# Fitting a minibinder to a type II haloacid dehalogenase

The target, a type II haloacid dehalogenase from the fungal group Sordariomyceta, poses a problem of mixed chemistry. Its site combines nonpolar helix and loop surfaces with polar and charged groups. A binder must cover the former while compensating the latter for any water it displaces.

Target sequence: MSSDKKTIIAFDLYGTLLSTDSIAKELSNHFGDDKAKNLAALWRRYQLEYTWRLNSMSIYKDFSSVTRASLTHALAESHLSLPSTAIDSLMRAYDSLDLNPDAAPGLISLQSSTAIDAYIFSNGSPAMLKASVTKSLSLAQFQGIFQDIVSVEEVKVYKPHPKAYHHLAGRVGRGDLESIWLVSSNPFDIVGARAAGLKAAWVDRQSLGWIDGLGELVGGKGPTVVVRGVDEAVKEIRRQAGDL

The starting design is a 94-residue minibinder that meets the site with its first two helices.

Starting sequence: GLEERIAFLEANPKRIQALFLEAHNFYESMDQRLEDEEHRRLLTDRMKQFAGEFFELIKTAKDFDEFERGYDRLLAELKEWVRENLGSLVGNVD

In silico complex, binder last:
Amino acid sequence: MSSDKKTIIAFDLYGTLLSTDSIAKELSNHFGDDKAKNLAALWRRYQLEYTWRLNSMSIYKDFSSVTRASLTHALAESHLSLPSTAIDSLMRAYDSLDLNPDAAPGLISLQSSTAIDAYIFSNGSPAMLKASVTKSLSLAQFQGIFQDIVSVEEVKVYKPHPKAYHHLAGRVGRGDLESIWLVSSNPFDIVGARAAGLKAAWVDRQSLGWIDGLGELVGGKGPTVVVRGVDEAVKEIRRQAGDL
Amino acid sequence: GLEERIAFLEANPKRIQALFLEAHNFYESMDQRLEDEEHRRLLTDRMKQFAGEFFELIKTAKDFDEFERGYDRLLAELKEWVRENLGSLVGNVD
Repeated sequence: MSSDKKTIIAFDLYGTLLSTDSIAKELSNHFGDDKAKNLAALWRRYQLEYTWRLNSMSIYKDFSSVTRASLTHALAESHLSLPSTAIDSLMRAYDSLDLNPDAAPGLISLQSSTAIDAYIFSNGSPAMLKASVTKSLSLAQFQGIFQDIVSVEEVKVYKPHPKAYHHLAGRVGRGDLESIWLVSSNPFDIVGARAAGLKAAWVDRQSLGWIDGLGELVGGKGPTVVVRGVDEAVKEIRRQAGDL
Repeated sequence: GLEERIAFLEANPKRIQALFLEAHNFYESMDQRLEDEEHRRLLTDRMKQFAGEFFELIKTAKDFDEFERGYDRLLAELKEWVRENLGSLVGNVD
């Protein structure tokens, strides 16, 4: 009897396991709530856009550099400025983001599972990811759940590039891509994972339903499941694996 | 300091996780009684506030007894908010 073929869950980090709300709060100390909320959203948009632009240019720069450069872009577009010490503080804030409220129950559920191996799979640099799992007090208590942490820097292309997902498959030791689930709140990550042949649970945080149009253009494969939280994603994946 | 907070977490991880799960189970129970997406969104937003307060309590409590007393207050506040804002829809919160 073989119990060696475990289902793999690869969790996206920023926006999925970890909330960026503390970034908006730190910005609010400088600019007030309204400007801070808009700036945090704009910063995230350029942060991701820069990774897609780099992919399109076939150039790699590390995620920490991308994060800093996109902050400067968002500030300038907003007609705002910060001293370098405040910028450094915001960069360090990415090392201590808190879990989304739905993530903890999902991770607790995995502590009792013998059918699931869990990984972190992220655009973040290895240093950023190591810092997150040790300095985020809400996440640090769960670091033992993860078999390993997989950074796209290891192959020097950003999600949703196919090499990122093939790299994940290699790191987890699976040629059977259907045994690998991506859990992500980011539609572009879902589209990338599905196009590469993984299963994907999309965490619909705004209750909009699946609205990403690019997935249809590249093959018509949407998320394998749509859920409202990381906890629901884990529950459904465990059910499909026969673990519940 | 940070070293003291890490030590607190490492000494009490299952107890802390159990308290968070208790609050989350309450949230799920209330969510299941709601049919309207606007009210479910309000509840989810309130639970997000609770989670933030819970994680802040981890950063400030000196021992588990202080942490548990703080948690009891946070849970009571969550339940009272639900009673006041959603009670007509979910019924008895206790």

Nothing here is tested at the bench: all structures and effects on binding are computed. Each mutant is made from the current lead, initially the starting design, and compared with it.

## L9W

Binder L9, in helix 1, rests against target L137. Is predicted binding tighter, looser or the same with tryptophan here?

Result: Looser. The mutant has no reliable modelled pose, perhaps because the broad indole ring is too bulky for this spot.

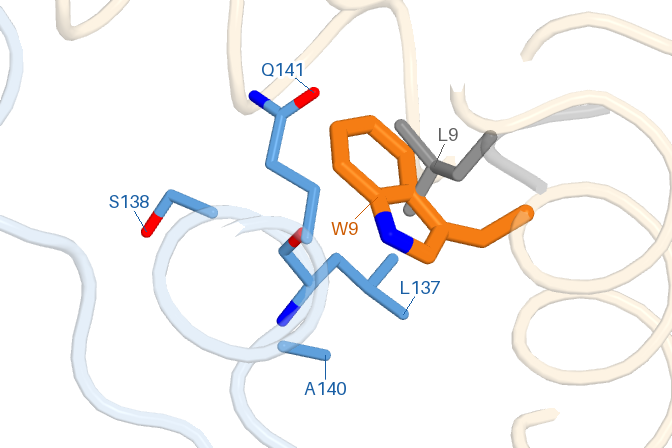
L9W near target L137 and Q141, with the old side chain gray, the new one orange and target residues blue. Each close-up shows one of several predicted models, with close polar atoms joined by dashes; the discussion ignores those that don't recur across predictions.

## L21V

Binder L21, in helix 1, touches target I108. Is the modelled interaction likely to be reinforced by L21V?

Result: No, it is likely undermined. The binder's placement becomes uncertain. Valine is shorter and less comfortable in a helix, so it may fail to reach I108.

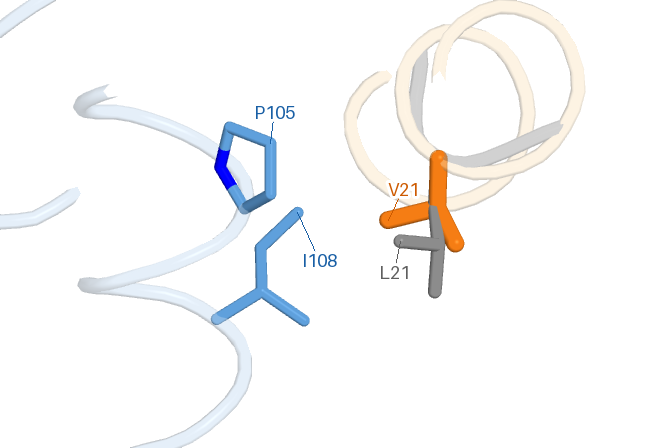
L21V laid onto the earlier pose, beside target P105 and I108.

## K48A

Binder K48, in helix 2, forms a salt bridge with target D21 and lies against target P101. Is predicted binding enhanced by K48A?

Result: No, it is diminished, and no dependable pose emerges. Alanine lacks both lysine's charge and its reach, and either loss could matter.

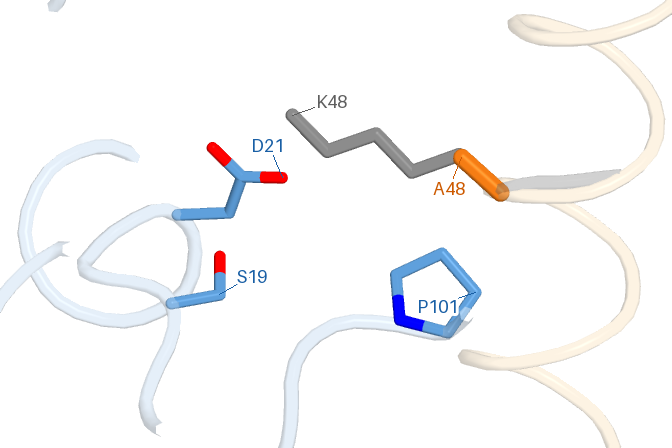
K48A laid onto the earlier pose, near target D21 and P101.

## E37D/K48M

In helix 2, binder E37 grazes target S207, while K48 contacts target D21 and P101. How does E37D/K48M compare with the current lead?

Result: It probably underperforms, and its docking is unresolved. Methionine keeps a long side chain but cannot form a salt bridge. That suggests position 48 needs a polar tip, although E37D may share the blame.

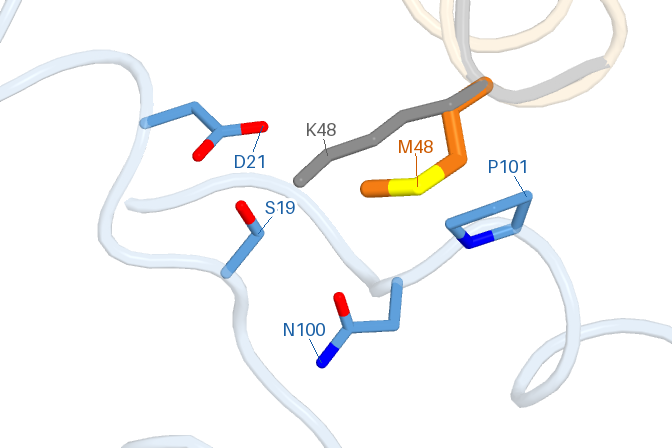
K48M laid onto the earlier pose, near target D21, N100 and P101.

## F20G

Binder F20, in helix 1, covers target P101, A104 and P105. If F20G were built, would it be expected to beat the current lead at binding?

Result: Probably not; it would fall short. No convincing complex is predicted. Glycine presumably leaves this nonpolar patch bare and makes the helix more flexible.

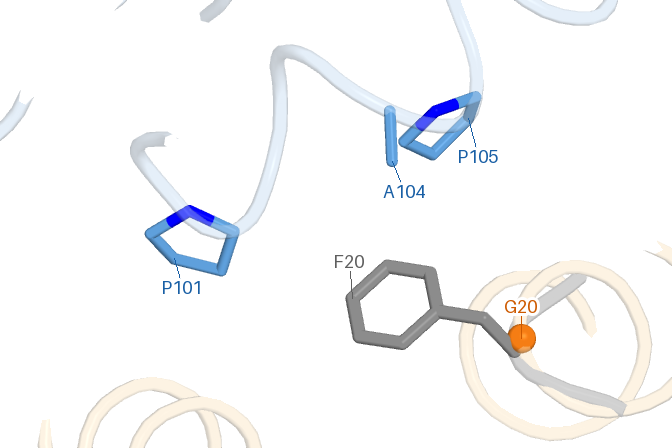
F20G laid onto the earlier pose, facing target P101, A104 and P105.

## H24V

Binder H24, in helix 1, touches target P105 and hydrogen-bonds to target D231. Is H24V expected to improve binding, or is it a liability?

Result: It is a predicted liability, leaving the pose in doubt. Valine cannot supply that hydrogen bond and probably offers too little surface to make up for it.

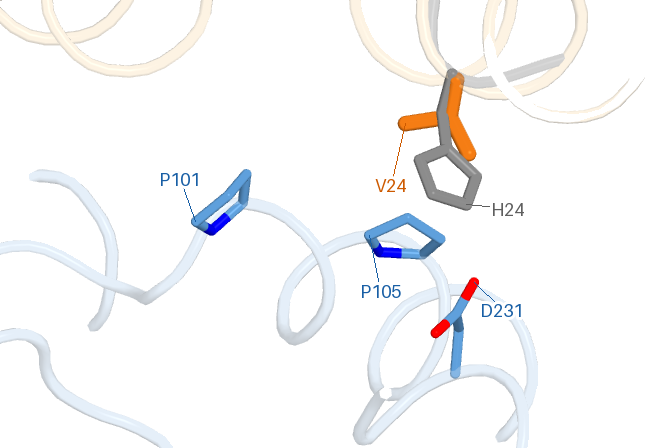
H24V laid onto the earlier pose, near target P105 and D231.

## L9N

Binder L9 makes a nonpolar contact with target L137. What is the verdict on predicted binding with asparagine here: tighter, looser or the same?

Result: About the same, so the edit is not kept. N9 hydrogen-bonds to the backbone of target L137, while binder K48 loses its salt bridge to target D21. The new bond may offset what is lost, suggesting that a modestly sized residue here need not be hydrophobic.

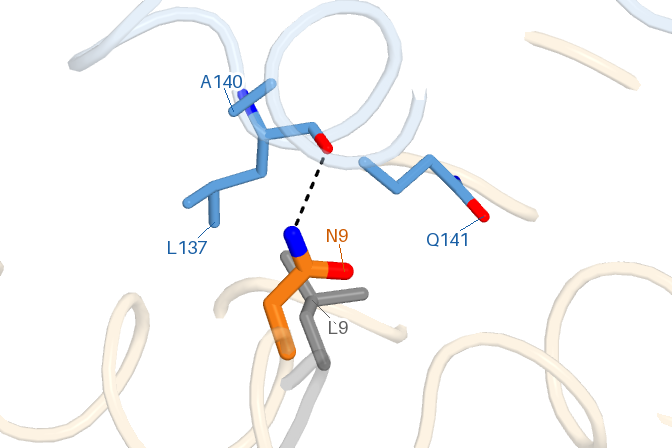
L9N beside target L137, A140 and Q141.

## H24Y

Binder H24 sits against target P105 and shares a hydrogen bond with target D231. Is tyrosine likely to reinforce the modelled interaction?

Result: Yes, it is likely reinforced greatly, and this mutant becomes the current lead. Y24 gives up the hydrogen bond but spreads across target P105, I108 and S109.

The pose shifts too. Binder Q17 gains hydrogen bonds to target Q111 and the backbone of Q141, binder F20 trades target P101 for I108, and binder E28 no longer sits close to the like-charged target D231. The larger ring probably helps both by covering more surface and by reseating helix 1.

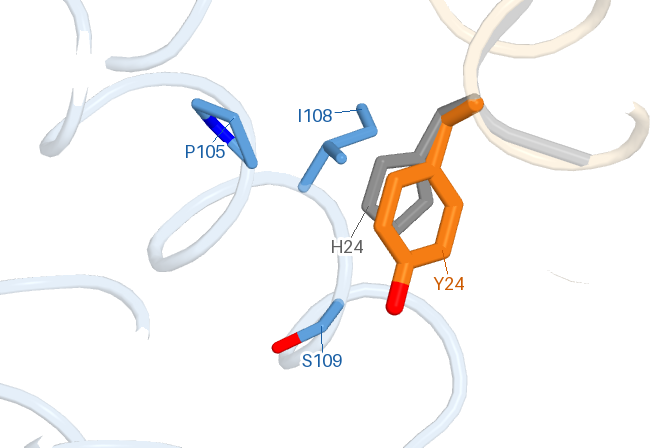
H24Y near target P105, I108 and S109, with the old binder laid onto the new pose.

## Y24G

Binder Y24 now spans target P105, I108 and S109. Does Y24G enhance predicted binding?

Result: No, it is sharply diminished. The model cannot place the binder with confidence, consistent with the ring acting as an anchor, though glycine may also destabilize the helix.

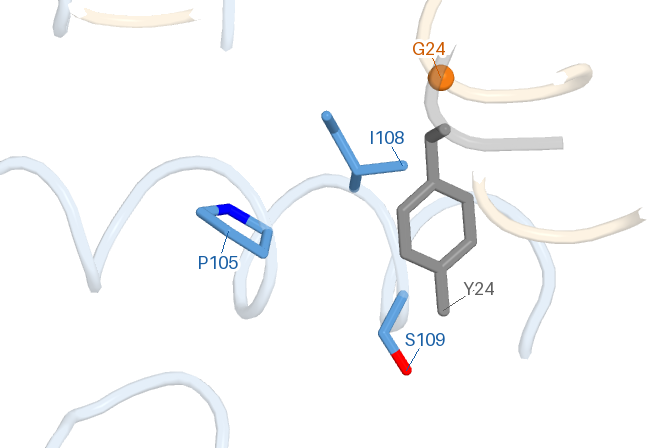
Y24G facing target P105, I108 and S109.

## K48Y

In the current lead, binder K48 leans on target D102 and has no salt bridge. How does K48Y measure up?

Result: It probably outperforms the current lead by a wide margin, and takes its place. Y48 contacts target P101, D102 and D231, and hydrogen-bonds to D231. Tyrosine seems to suit this mixed surface, offering a ring to the proline and a hydroxyl to the carboxylate. The gain comes despite binder E56 now lying near the like-charged target D98.

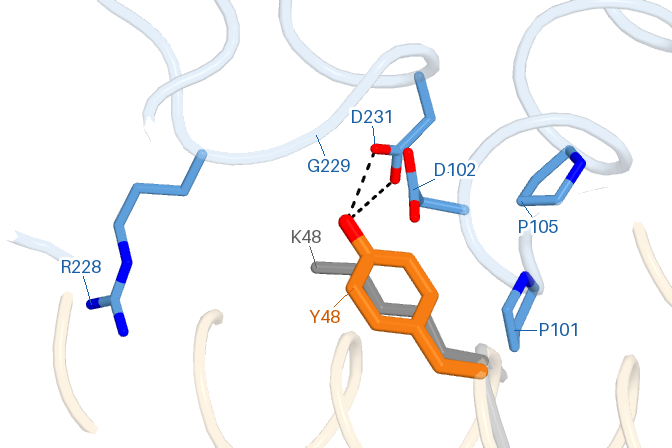
K48Y among target P101, D102 and D231.

## F55L

Binder F55, in helix 2, nestles against target L99, P101, A104 and S138. Is F55L predicted to bind better than the current lead?

Result: No; they are expected to be about even, and F55 stays. L55 keeps target L99, A104 and S138, but both it and binder Y48 lose P101. Meanwhile binder L9 reaches target Q141, and the E56 charge conflict disappears. These changes may cancel, and an aromatic ring appears optional here.

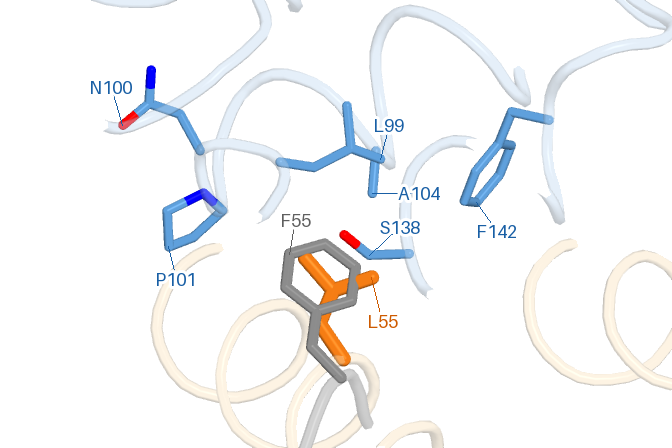
F55L beside target L99, P101, A104 and S138.

## Y24L

Binder Y24 lies along target P105, I108 and S109. Does leucine here improve predicted binding, or is it a liability?

Result: It is predicted to be a serious liability. L24 reaches only P105, and binder I16, F20 and L21 lose target Q141, F142 and I108, respectively. Hydrophobicity alone seems insufficient: tyrosine's length and flat face may seat this whole stretch of helix.

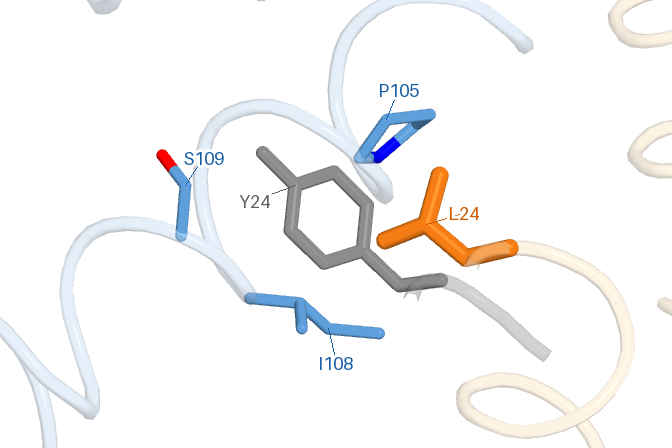
Y24L opposite target P105, I108 and S109.

## F20A/E28D

In helix 1, binder F20 now contacts target A104, P105, I108 and F142, while E28 just brushes target K235. Is computed binding tighter, looser or the same with F20A/E28D?

Result: Much looser, by prediction. A20 retains only I108, and D28 has no lasting partner. Binder Q17 also loses its hydrogen bond to target Q111. Removing the ring is the likelier cause, given F20G, but the two edits are not separated.

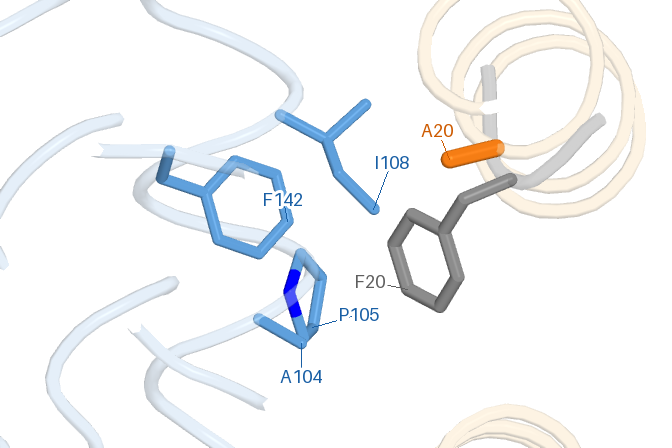
F20A facing target A104, P105, I108 and F142.

## D31P/F55W

Binder D31, in helix 1, forms a salt bridge with target K235, and binder F55 meets target L99, P101, A104 and S138. Is D31P/F55W likely to strengthen the modelled interaction?

Result: No, it is likely undermined severely. P31 makes no steady contact, W55 touches only target D98 and S138, and the pose shifts, separating binder F20 from target I108. Proline removes a charge and may distort the helix, while tryptophan may be too large. Either could be responsible.

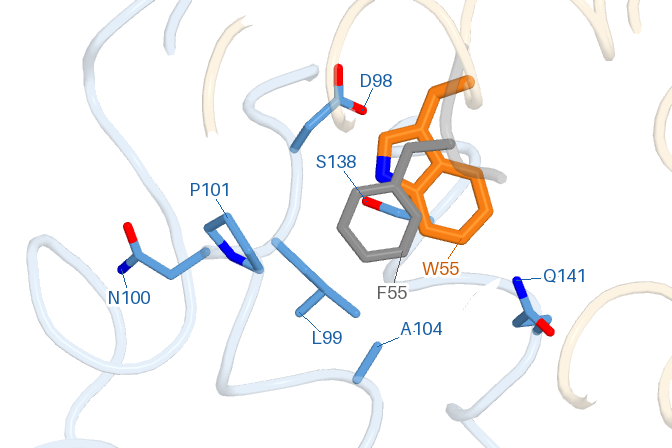
F55W near target D98, L99, P101, A104 and S138.

## G52P

Binder G52, in helix 2, makes only glancing contact with target P101. Is predicted binding enhanced by G52P?

Result: No, it is greatly diminished. P52 presses against P101, but binder F55 loses its own contact with that residue. Proline lacks the backbone NH that a helix relies on, so distortion or crowding probably outweighs the added contact.

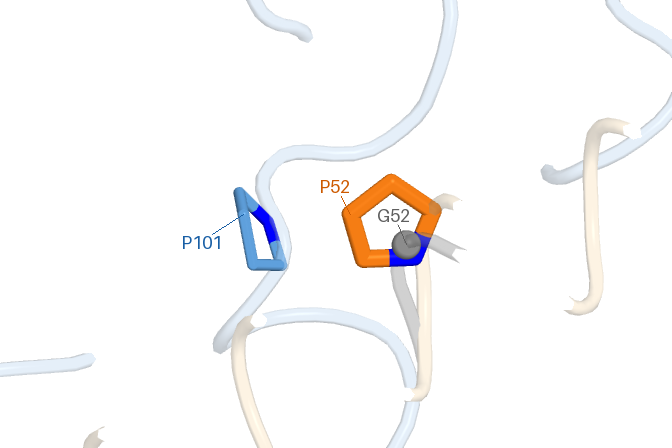
G52P next to target P101.

## F20I/D31Q

Binder F20 bridges target A104, P105, I108 and F142, and binder D31 pairs with target K235. How does F20I/D31Q fare against the current lead?

Result: It probably underperforms by a long way. I20 touches only I108, Q31 finds no stable partner, and binder L21 and F55 lose target I108 and P101, respectively. Branched isoleucine seems unable to match a flat ring's coverage, but the missing salt bridge may also contribute.

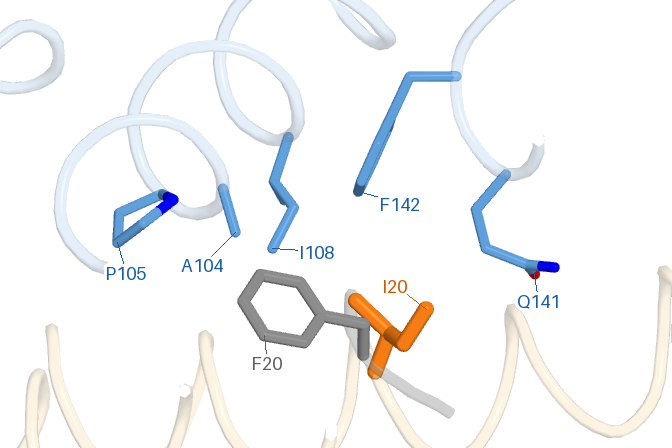
F20I facing target A104, P105, I108 and F142.

## Y48F

Binder Y48 contacts target P101 and D102 and hydrogen-bonds to target D231. Assuming Y48F were built, would it be expected to outbind the current lead?

Result: Probably not; it would fall far short, with no trustworthy pose. Only the hydroxyl is removed, which points to the hydrogen bond as important. A bare ring is probably a poor neighbor for these carboxylates.

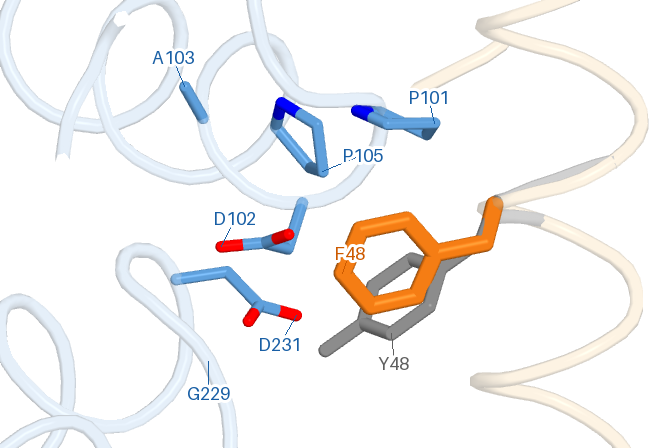
Y48F laid onto the earlier pose, near target P101, D102 and D231.

## P13K/Y48R

Binder P13, in helix 1, skims target Q141, while binder Y48 touches target P101 and D102 and hydrogen-bonds to D231. Is P13K/Y48R an improvement or a liability?

Result: It improves predicted binding, and both edits are kept. K13 settles against Q141. R48 retains P101 and D102 and forms salt bridges with target D231 and E232. Binder E56 is no longer close to target D98, though binder R40 now approaches the like-charged target K235.

Arginine plausibly suits the acidic cluster, and replacing proline may steady helix 1, but neither edit is tested alone.

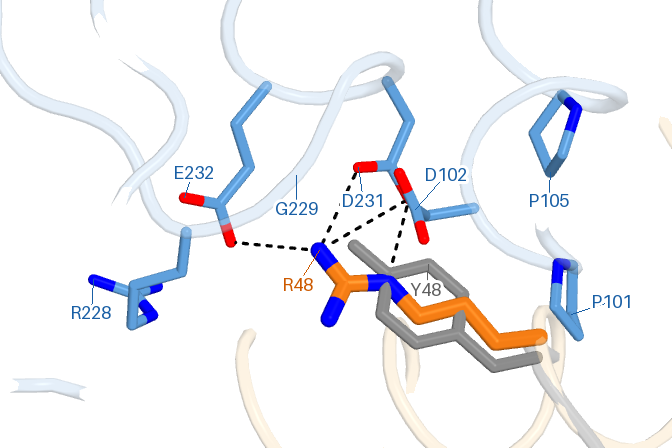
Y48R among target P101, D102, D231 and E232.

## What this target wants from a binder

The best design overall carries P13K/H24Y/K48R. It has a confidently modelled interface and is predicted to bind far better than the starting design.

Final sequence: GLEERIAFLEANKKRIQALFLEAYNFYESMDQRLEDEEHRRLLTDRMRQFAGEFFELIKTAKDFDEFERGYDRLLAELKEWVRENLGSLVGNVD

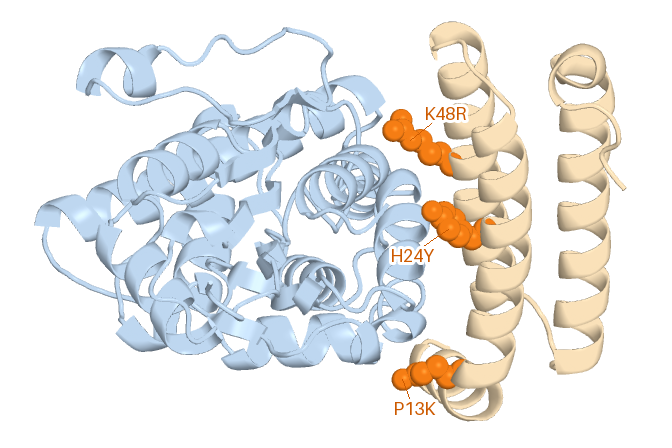
The whole final complex, with the target pale blue, the binder pale orange and side chains that differ from the start as orange spheres.

The predictions favor broad aromatic side chains on binder helix 1: F20 over target A104, P105, I108 and F142, and Y24 along target P105, I108 and S109. Between them, leucine is preferred to valine at binder position 21.

On helix 2, binder position 48 does best with a long side chain that donates hydrogen bonds toward target D231. Tyrosine serves well, and arginine, alongside K13, also reaches target E232. Binder position 55 accepts phenylalanine or leucine, and position 9 leucine or asparagine. Binder Q17's hydrogen bonds and the salt bridges from binder D31 to target K235 and binder K59 to target D98 complete the modelled interface, though their individual worth is untested.

The predictions argue against small or aliphatic residues at binder positions 20 and 24, a wholly nonpolar side chain at 48, tryptophan at 9 and proline at 52. Proline at 31 and tryptophan at 55 are also suspect, but are tried only together.